Student: The target is arsenate reductase (glutathione/glutaredoxin) from Embryophyta.

Target sequence: MAPSITYITGPQLLSLKSHPNTAIIDVRDDERSSDGHIAGSLHFANATFLNKLPSLVEATKDKDTLVFHCALSQVRGPKCARRFVDYLAAAKDVGVKNVMVLERGYNGWQASGMPVCRCRDDPCKGV

Starting minibinder sequence: QILLPEEDQYEILVDIAQDIDPEIYKFLKKNGFKKFMEKYSDEKIRELMKKLAEVNPELGEFPYKVIIKNGKLYFKQ

Here is the predicted structure of the unmutated complex.
Amino acid sequence: MAPSITYITGPQLLSLKSHPNTAIIDVRDDERSSDGHIAGSLHFANATFLNKLPSLVEATKDKDTLVFHCALSQVRGPKCARRFVDYLAAAKDVGVKNVMVLERGYNGWQASGMPVCRCRDDPCKGV
Amino acid sequence: QILLPEEDQYEILVDIAQDIDPEIYKFLKKNGFKKFMEKYSDEKIRELMKKLAEVNPELGEFPYKVIIKNGKLYFKQ
Repeated sequence: MAPSITYITGPQLLSLKSHPNTAIIDVRDDERSSDGHIAGSLHFANATFLNKLPSLVEATKDKDTLVFHCALSQVRGPKCARRFVDYLAAAKDVGVKNVMVLERGYNGWQASGMPVCRCRDDPCKGV
Repeated sequence: QILLPEEDQYEILVDIAQDIDPEIYKFLKKNGFKKFMEKYSDEKIRELMKKLAEVNPELGEFPYKVIIKNGKLYFKQ
């Protein structure tokens, strides 16, 4: 069965970022380029998320933990996390993955003074 | 309760409308937050949030929910 969706704080995510098995999935649309992003995050925009689900699964096949976020993690982040979990279940994917949502999203992360990056690489190569 | 910055209030309204009400989404994108809040009541915004929760049941389980009160959006702690 697909994993439950859990929620983590900015400090918890900052700790998880040091682990090579964690992927951060930014589902914001235009905000990534204008507002910056969490270093190391992958961009799978909400607007095209369903079409890119197979690519997301491939890009994260070696990861055990995925952390989704949008601007505030109230709509797009939790929605995309659910769609990912449902996709794994329908495909009968047997991998064990922790699926999480970052509380307060990118805006909370940035407002708390956490590290941000403004590169245009996808995936972001920052730390 | 934590009052959201105006920019965050706008972003959450856009996100809500994008999923459930294309006409309101177009209005928000065209006219902006101030005109939207002048035109639409708290009750209308609560209706949109209810519809969003109906199509995404998992949103009701989130630890930080947005509420509307006196024409302003807050994080409920």

Every structure and binding effect here is a computed estimate, not a measurement.

Is binding to the target enhanced by the binder replacement p.Asp19Ser?

Tutor: No, predicted binding is diminished. Asp19, in the binder's first helix, forms a salt bridge with target Lys79. Serine is shorter and uncharged, and the mutant has no reliable modelled position on the target, which suggests that the charge pair helps hold the helix in place. The starting design remains the current lead.

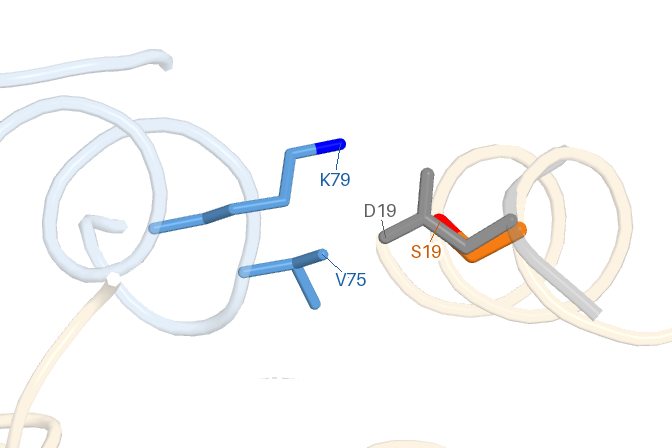
The p.Asp19Ser mutant laid onto the earlier design's pose, with the old side chain gray, the new one orange, and target Val75 and Lys79 blue. Only one of the repeated predictions is pictured each time, with dashes for its possible hydrogen bonds; the discussion ignores those that don't recur across predictions.

Student: Explain what p.Ile12Asn + p.Glu58Asp does to binding.

Tutor: It is predicted to impair binding. Binder Ile12, in the first helix, rests against target Leu72 and Gln74, while Glu58, in a binder loop, lies against target Arg82. The mutant's placement is uncertain. Making position 12 polar or shortening position 58 could each be responsible, and neither replacement is kept.

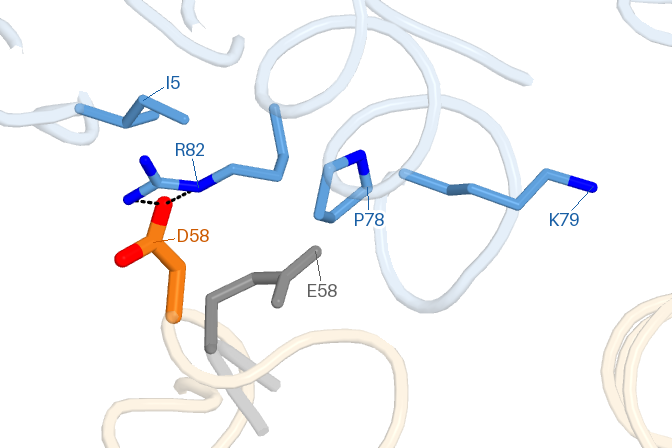
The p.Glu58Asp replacement, with target Ile5, Pro78, Lys79 and Arg82.

Student: Is it correct to say that p.Glu11Gln outperforms the current lead?

Tutor: Yes, by a wide predicted margin, and it becomes the current lead. Glu11, in the binder's first helix, hydrogen-bonds to target Asn107 but sits near the target's acidic Glu31 and Asp35. Gln11 only grazes target Glu31, Ala71, Leu72 and Arg76, and binder Phe75 loses contact with target Leu72. The gain therefore probably comes from removing charge repulsion while keeping the side chain's size.

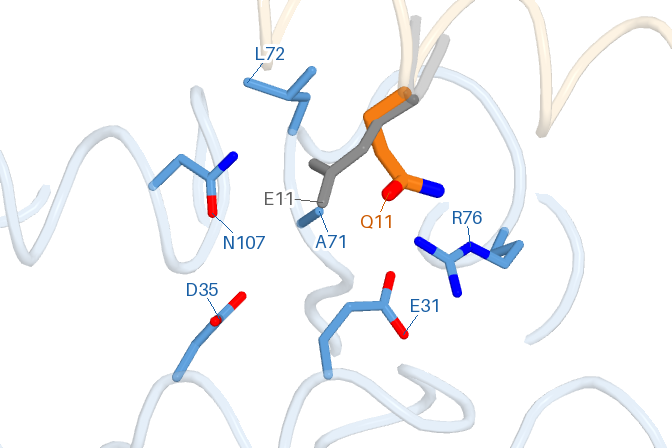
The p.Glu11Gln replacement, with target Glu31, Asp35, Ala71 and Asn107.

Student: Does p.Asp8Glu enhance binding?

Tutor: No, computed binding is greatly diminished, so Asp8 stays. This first-helix binder residue touches target Leu72 and hydrogen-bonds to target Asn107. Glutamate keeps the charge and the Leu72 contact but loses the hydrogen bond. Its extra methylene plausibly carries the carboxylate out of position.

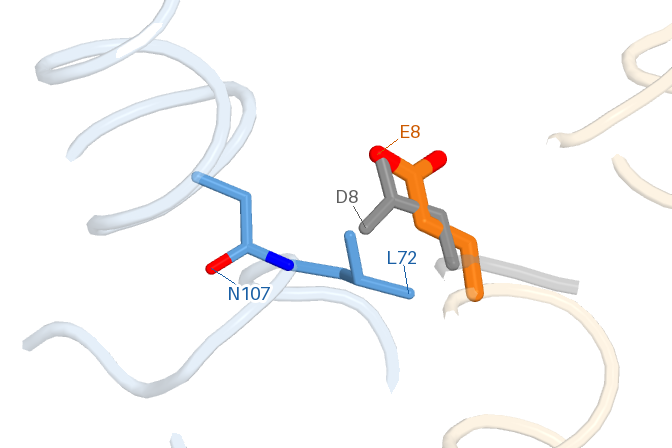
The p.Asp8Glu replacement, with target Leu72 and Asn107.

Student: What does p.Leu59Thr do to binding?

Tutor: It severely impairs predicted binding and is dropped. Leu59, in the binder's loop, leans on target Pro78, whereas Thr59 meets target Tyr7 in a shifted pose. Binder Val55 gains contact with target Lys79, but binder Asp8 loses its bond to target Asn107, and binder Phe62 leaves Pro78. The short, beta-branched threonine may seat the loop differently, with effects across the interface.

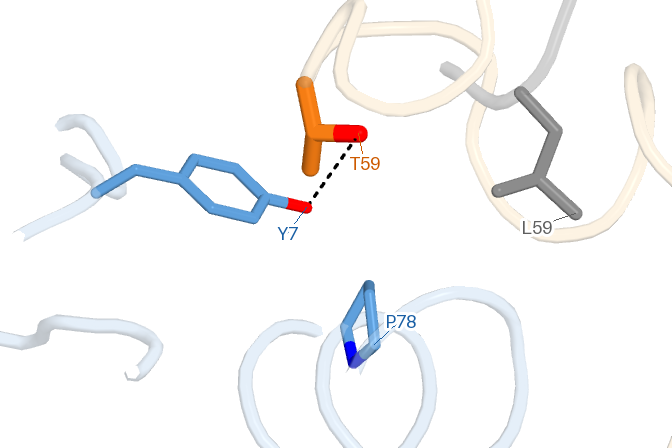
The p.Leu59Thr replacement, with the old binder laid onto the new pose beside target Tyr7 and Pro78.

Student: Does p.Asp15Tyr + p.Lys65His outperform the current lead?

Tutor: No, it is expected to underperform badly, and the lead stands. Asp15, in the binder's first helix, lies against target Val75 and Arg76 and forms a salt bridge with that arginine. Lys65, in the binder's first strand, merely brushes target Gln74. No dependable pose emerges for the mutant. Trading the salt bridge for a bulky ring is the likelier cause, though the pair cannot establish that.

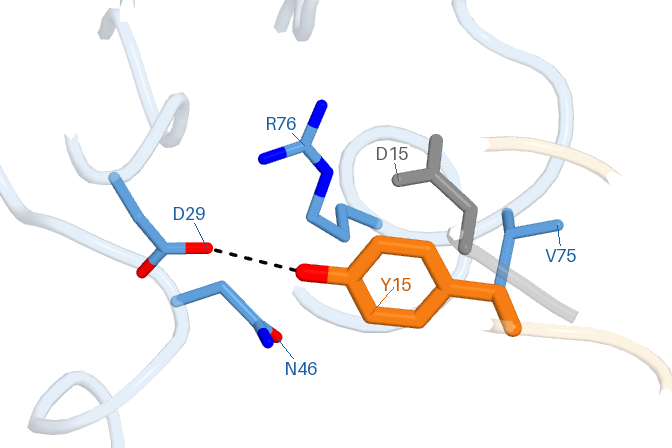
The p.Asp15Tyr replacement, with target Asp29, Asn46, Val75 and Arg76.

Student: Is binding enhanced by p.Ile20Val + p.Leu59Phe?

Tutor: Yes, modelled binding is enhanced, and both replacements enter the current lead. Position 20, in the binder's first helix, has no consistent target contact with either side chain. At 59, phenylalanine meets target Val75 where leucine meets Pro78. Binder Pro63 and Tyr64 gain contacts with target Glu103 and Arg104, respectively, while binder Phe62 loses Pro78. The larger ring may settle the loop more favorably, but Val20 could contribute indirectly.

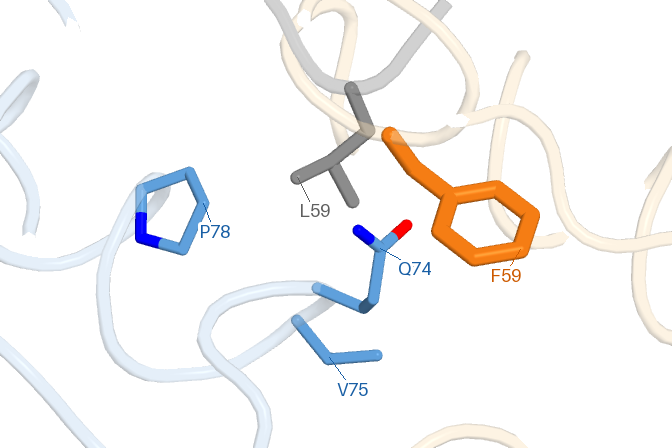
The p.Leu59Phe replacement, with target Gln74, Val75 and Pro78.

Student: Explain the effect of p.Gln11Tyr.

Tutor: It sharply impairs predicted binding, so Gln11 stays. The glutamine now rests on target Ala71. Tyrosine keeps that contact, adds target Glu31 and hydrogen-bonds to target Asp35. Binder Phe62 also regains target Pro78, and the backbone of binder Tyr64 bonds to target Gln74. These added contacts do not explain the decline.

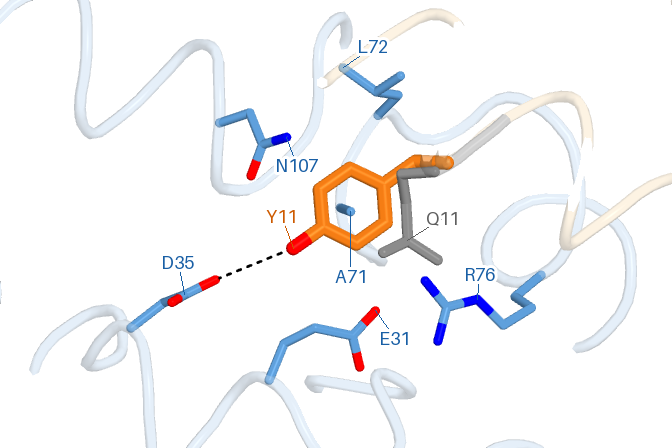
The p.Gln11Tyr replacement, with target Glu31, Asp35 and Ala71.

Student: Made in this newer lead, does p.Asp8Glu outperform it?

Tutor: No, it is predicted to underperform here too and is set aside. Glu8 keeps target Leu72 and trades the Asn107 hydrogen bond for a salt bridge with target Arg104. Binder Gln11, Asn56 and Phe62 pick up target Leu72, Lys79 and Thr6, respectively, while binder Pro63, Tyr64 and Val66 let go of target Glu103, Arg104 and Gln74. Apparently the new charge pair cannot make up for the losses.

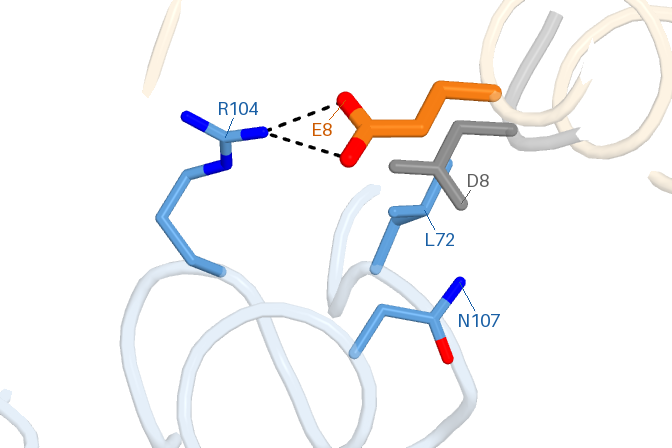
The p.Asp8Glu replacement, with target Leu72, Arg104 and Asn107.

Student: Is binding enhanced in the p.Asp8Leu + p.Pro63Leu mutant?

Tutor: No, expected binding is much diminished, and the lead is unchanged. Leucine cannot supply Asp8's hydrogen bond to target Asn107. Replacing binder Pro63 removes a rigid loop residue that sits against target Tyr7 and Glu103. The mutant cannot be placed with confidence, and either loss might account for that.

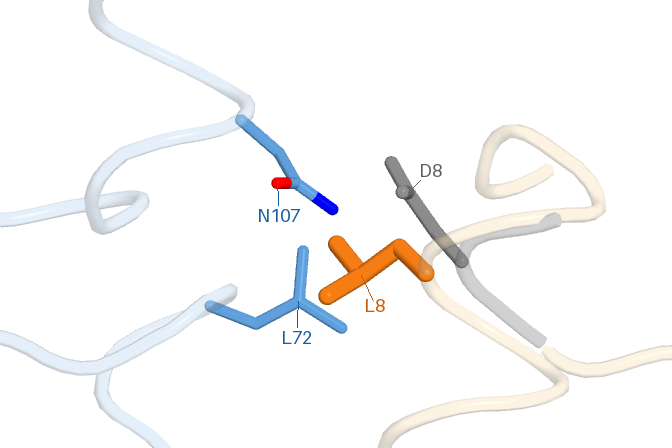
The p.Asp8Leu replacement, with the mutant laid onto the earlier design's pose beside target Leu72 and Asn107.

Student: What does p.Ile12Gly + p.Phe59Gly do to binding?

Tutor: It greatly impairs computed binding and is discarded. Binder Ile12 covers target Leu72, and binder Phe59 covers target Val75. Glycines remove both nonpolar side chains, and no convincing pose remains. Lost packing and a looser backbone are both plausible causes.

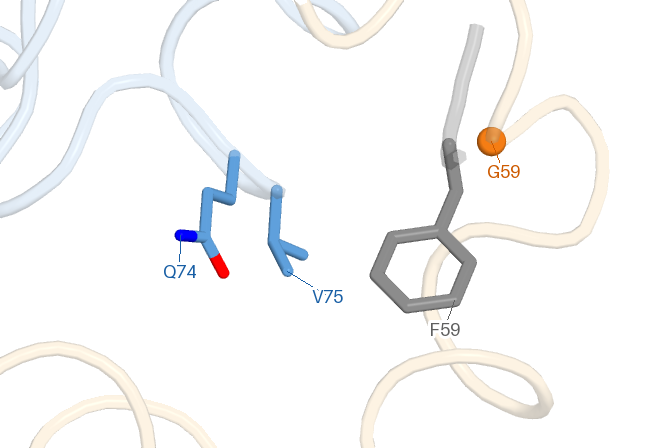
The p.Phe59Gly replacement, with target Gln74 and Val75.

Student: Is it correct that p.Leu52Phe + p.Pro63Asp outperforms the current lead?

Tutor: No, it underperforms in the predictions, so neither is kept. Position 52, in the binder's fourth helix, touches target Val75 with either side chain, but Asp63 gives up proline's contacts with target Tyr7 and Glu103. The pose moves: binder Gln11 and Asn56 reach target Leu72 and Lys79, and binder Gln18 hydrogen-bonds to target Asp29. Meanwhile binder Asp8 loses its bond to target Asn107, and binder Glu58 loses target Pro78 and a salt bridge with Arg82. An acid near Glu103 may be unwelcome, though the bulkier Phe52 could also drive the shift.

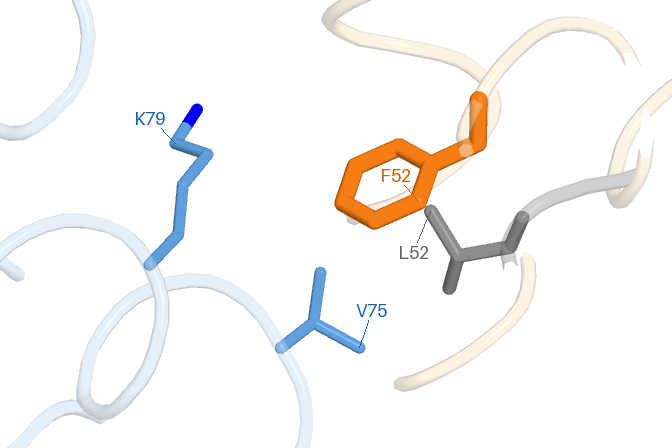
The p.Leu52Phe replacement, with target Val75 and Lys79.

Student: Does p.Ile12Leu enhance binding?

Tutor: Yes, predicted binding is enhanced, making this the current lead. The residue's main contact moves from target Leu72 to Gln74, and binder Phe62 gains target Ile5, Thr6 and Pro78. Leucine stays nonpolar, branches farther from the backbone and generally suits helices better, which may improve the fit.

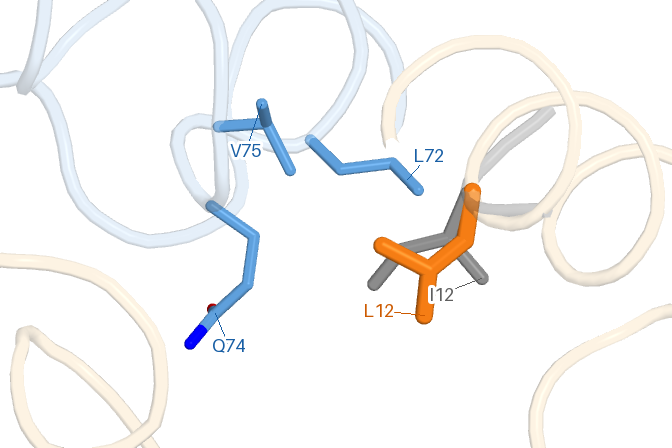
The p.Ile12Leu replacement, with target Leu72, Gln74 and Val75.

Student: Explain what p.Glu61Lys + p.Phe62Gln does.

Tutor: It enhances modelled binding, and both loop replacements are carried forward. Phe62 spreads across target Ile5, Thr6, Tyr7, Pro78 and Val101. Gln62 instead touches target Tyr7 and Gln74, hydrogen-bonding to both the backbone and side chain of Gln74. Glu61 has no lasting contact, while Lys61 sits near the like-charged target Arg82. Binder Glu58 gains target Ile5, binder Tyr64 loses its hydrogen bond to target Glu103, and binder Phe75 leaves target Arg104. The new hydrogen bonds may outweigh the costs, but neither replacement appears alone.

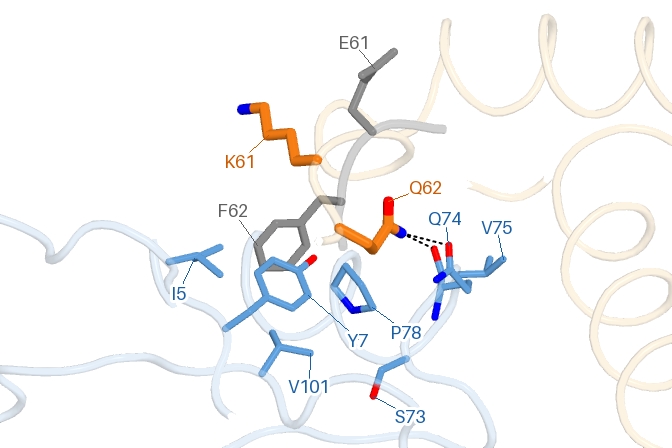
The p.Glu61Lys + p.Phe62Gln replacements, with target Ile5, Tyr7, Gln74, Pro78 and Val101.

Student: Does p.Phe59Gln + p.Phe75Met outperform the current lead?

Tutor: No, predicted performance is on par, so the lead stays. Phe59 only skims target Gln74 in this lead, whereas Gln59 hydrogen-bonds to its backbone. Met75, in the binder's second strand, rests on Gln74 as phenylalanine does. Binder Asp19 and Asn56 gain packing against target Lys79, and binder Gln62 gains target Pro78 but loses a hydrogen bond to Gln74. Binder Leu12 loses contact with target Leu72 and Gln74. Gains and losses seem to cancel.

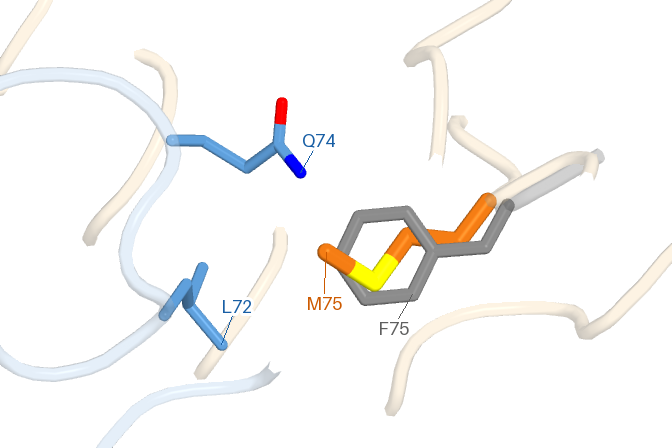
The p.Phe75Met replacement, with target Leu72 and Gln74.

Student: Is binding enhanced by p.Glu7Lys?

Tutor: No, computed binding is essentially unaltered, and the replacement is left out. Glu7, in the binder's first helix, has no steady partner on the target, while Lys7 forms a salt bridge with target Asp35. Such a pair may barely repay the cost of shedding water and ordering a flexible lysine.

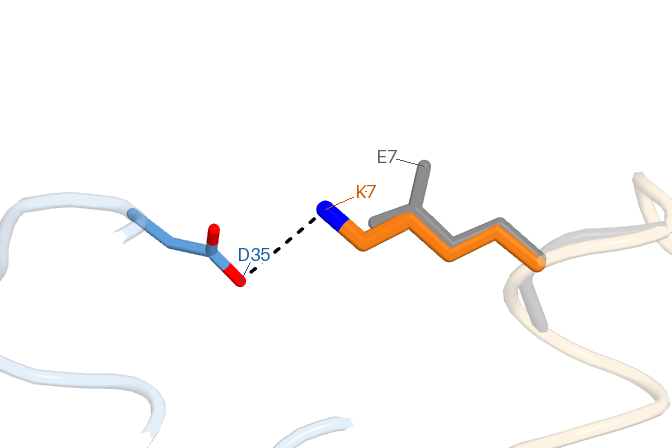
The p.Glu7Lys replacement, with target Asp35.

Student: What does p.Leu52Glu + p.Gln62Gly do to binding?

Tutor: It is predicted to enhance binding and becomes the current lead. Glu52 only grazes target Val75, where leucine packs against it. Gly62 gives up the hydrogen bonds to target Gln74 and scarcely reaches Tyr7. Binder Asn56 gains target Lys79, and binder Lys61 is no longer close to target Arg82. Glycine may let the loop relax away from that repulsion, but the thinner contacts at the replaced positions do not themselves explain the gain, and the credit cannot be divided.

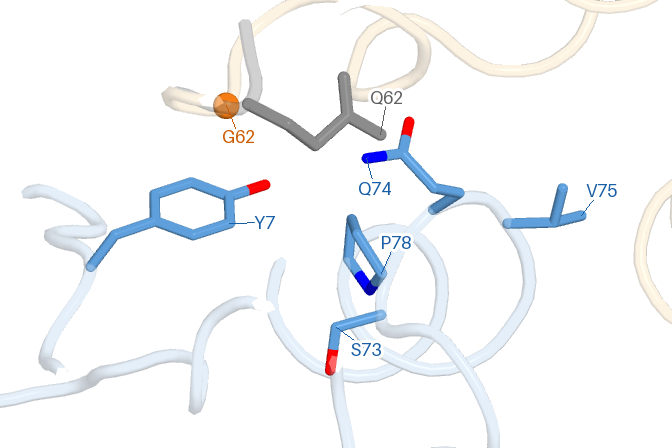
The p.Gln62Gly replacement, with target Tyr7, Gln74 and Pro78.

Student: Which design is best overall?

Tutor: This last lead, which is predicted to bind far better than the start. Relative to that sequence, it carries p.Glu11Gln + p.Ile12Leu + p.Ile20Val + p.Leu52Glu + p.Leu59Phe + p.Glu61Lys + p.Phe62Gly, and its interface is modelled with confidence.

Final sequence: QILLPEEDQYQLLVDIAQDVDPEIYKFLKKNGFKKFMEKYSDEKIRELMKKEAEVNPEFGKGPYKVIIKNGKLYFKQ

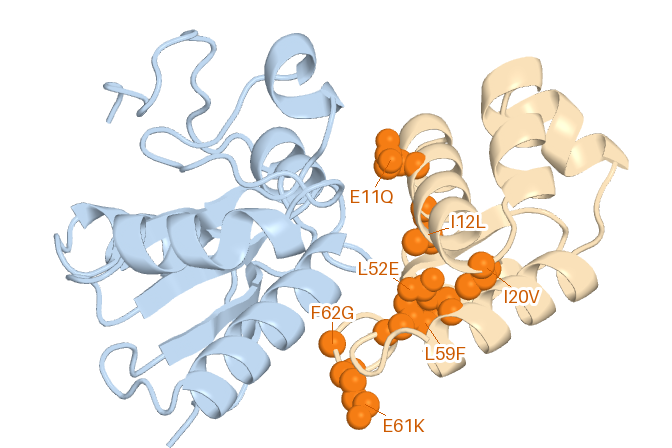
The whole final complex, with the target pale blue, the binder pale orange and side chains that differ from the start as orange spheres.

Student: What does this target want from a binder?

Tutor: The predictions favor a first helix with precisely placed acids: binder Asp8 hydrogen-bonding to target Asn107, and binder Asp15 and Asp19 pairing with target Arg76 and Lys79. At binder position 11, near target Glu31 and Asp35, they favor neutral glutamine, and at 12, nonpolar leucine.

Further along, binder Phe59 covers target Val75, while binder Val66, Phe75 and the Tyr64 backbone engage target Gln74. Binder Asn56 hydrogen-bonds to the backbone of target Val75, binder Glu58 pairs with target Arg82, and binder Pro63 and Tyr64 lie across target Tyr7, Glu103 and Arg104. Judging from paired replacements, binder position 62 needs no large side chain, and glutamine at 59 with methionine at 75 is tolerated.

In the binder, the predictions argue against lengthening Asp8, putting serine at 19, glutamate or tyrosine at 11, or threonine at 59. With less certainty, since those replacements come in pairs, they also discourage replacing Asp15 or Pro63 and making position 12 polar or glycine. An extra hydrogen bond or salt bridge does not by itself ensure better predicted binding.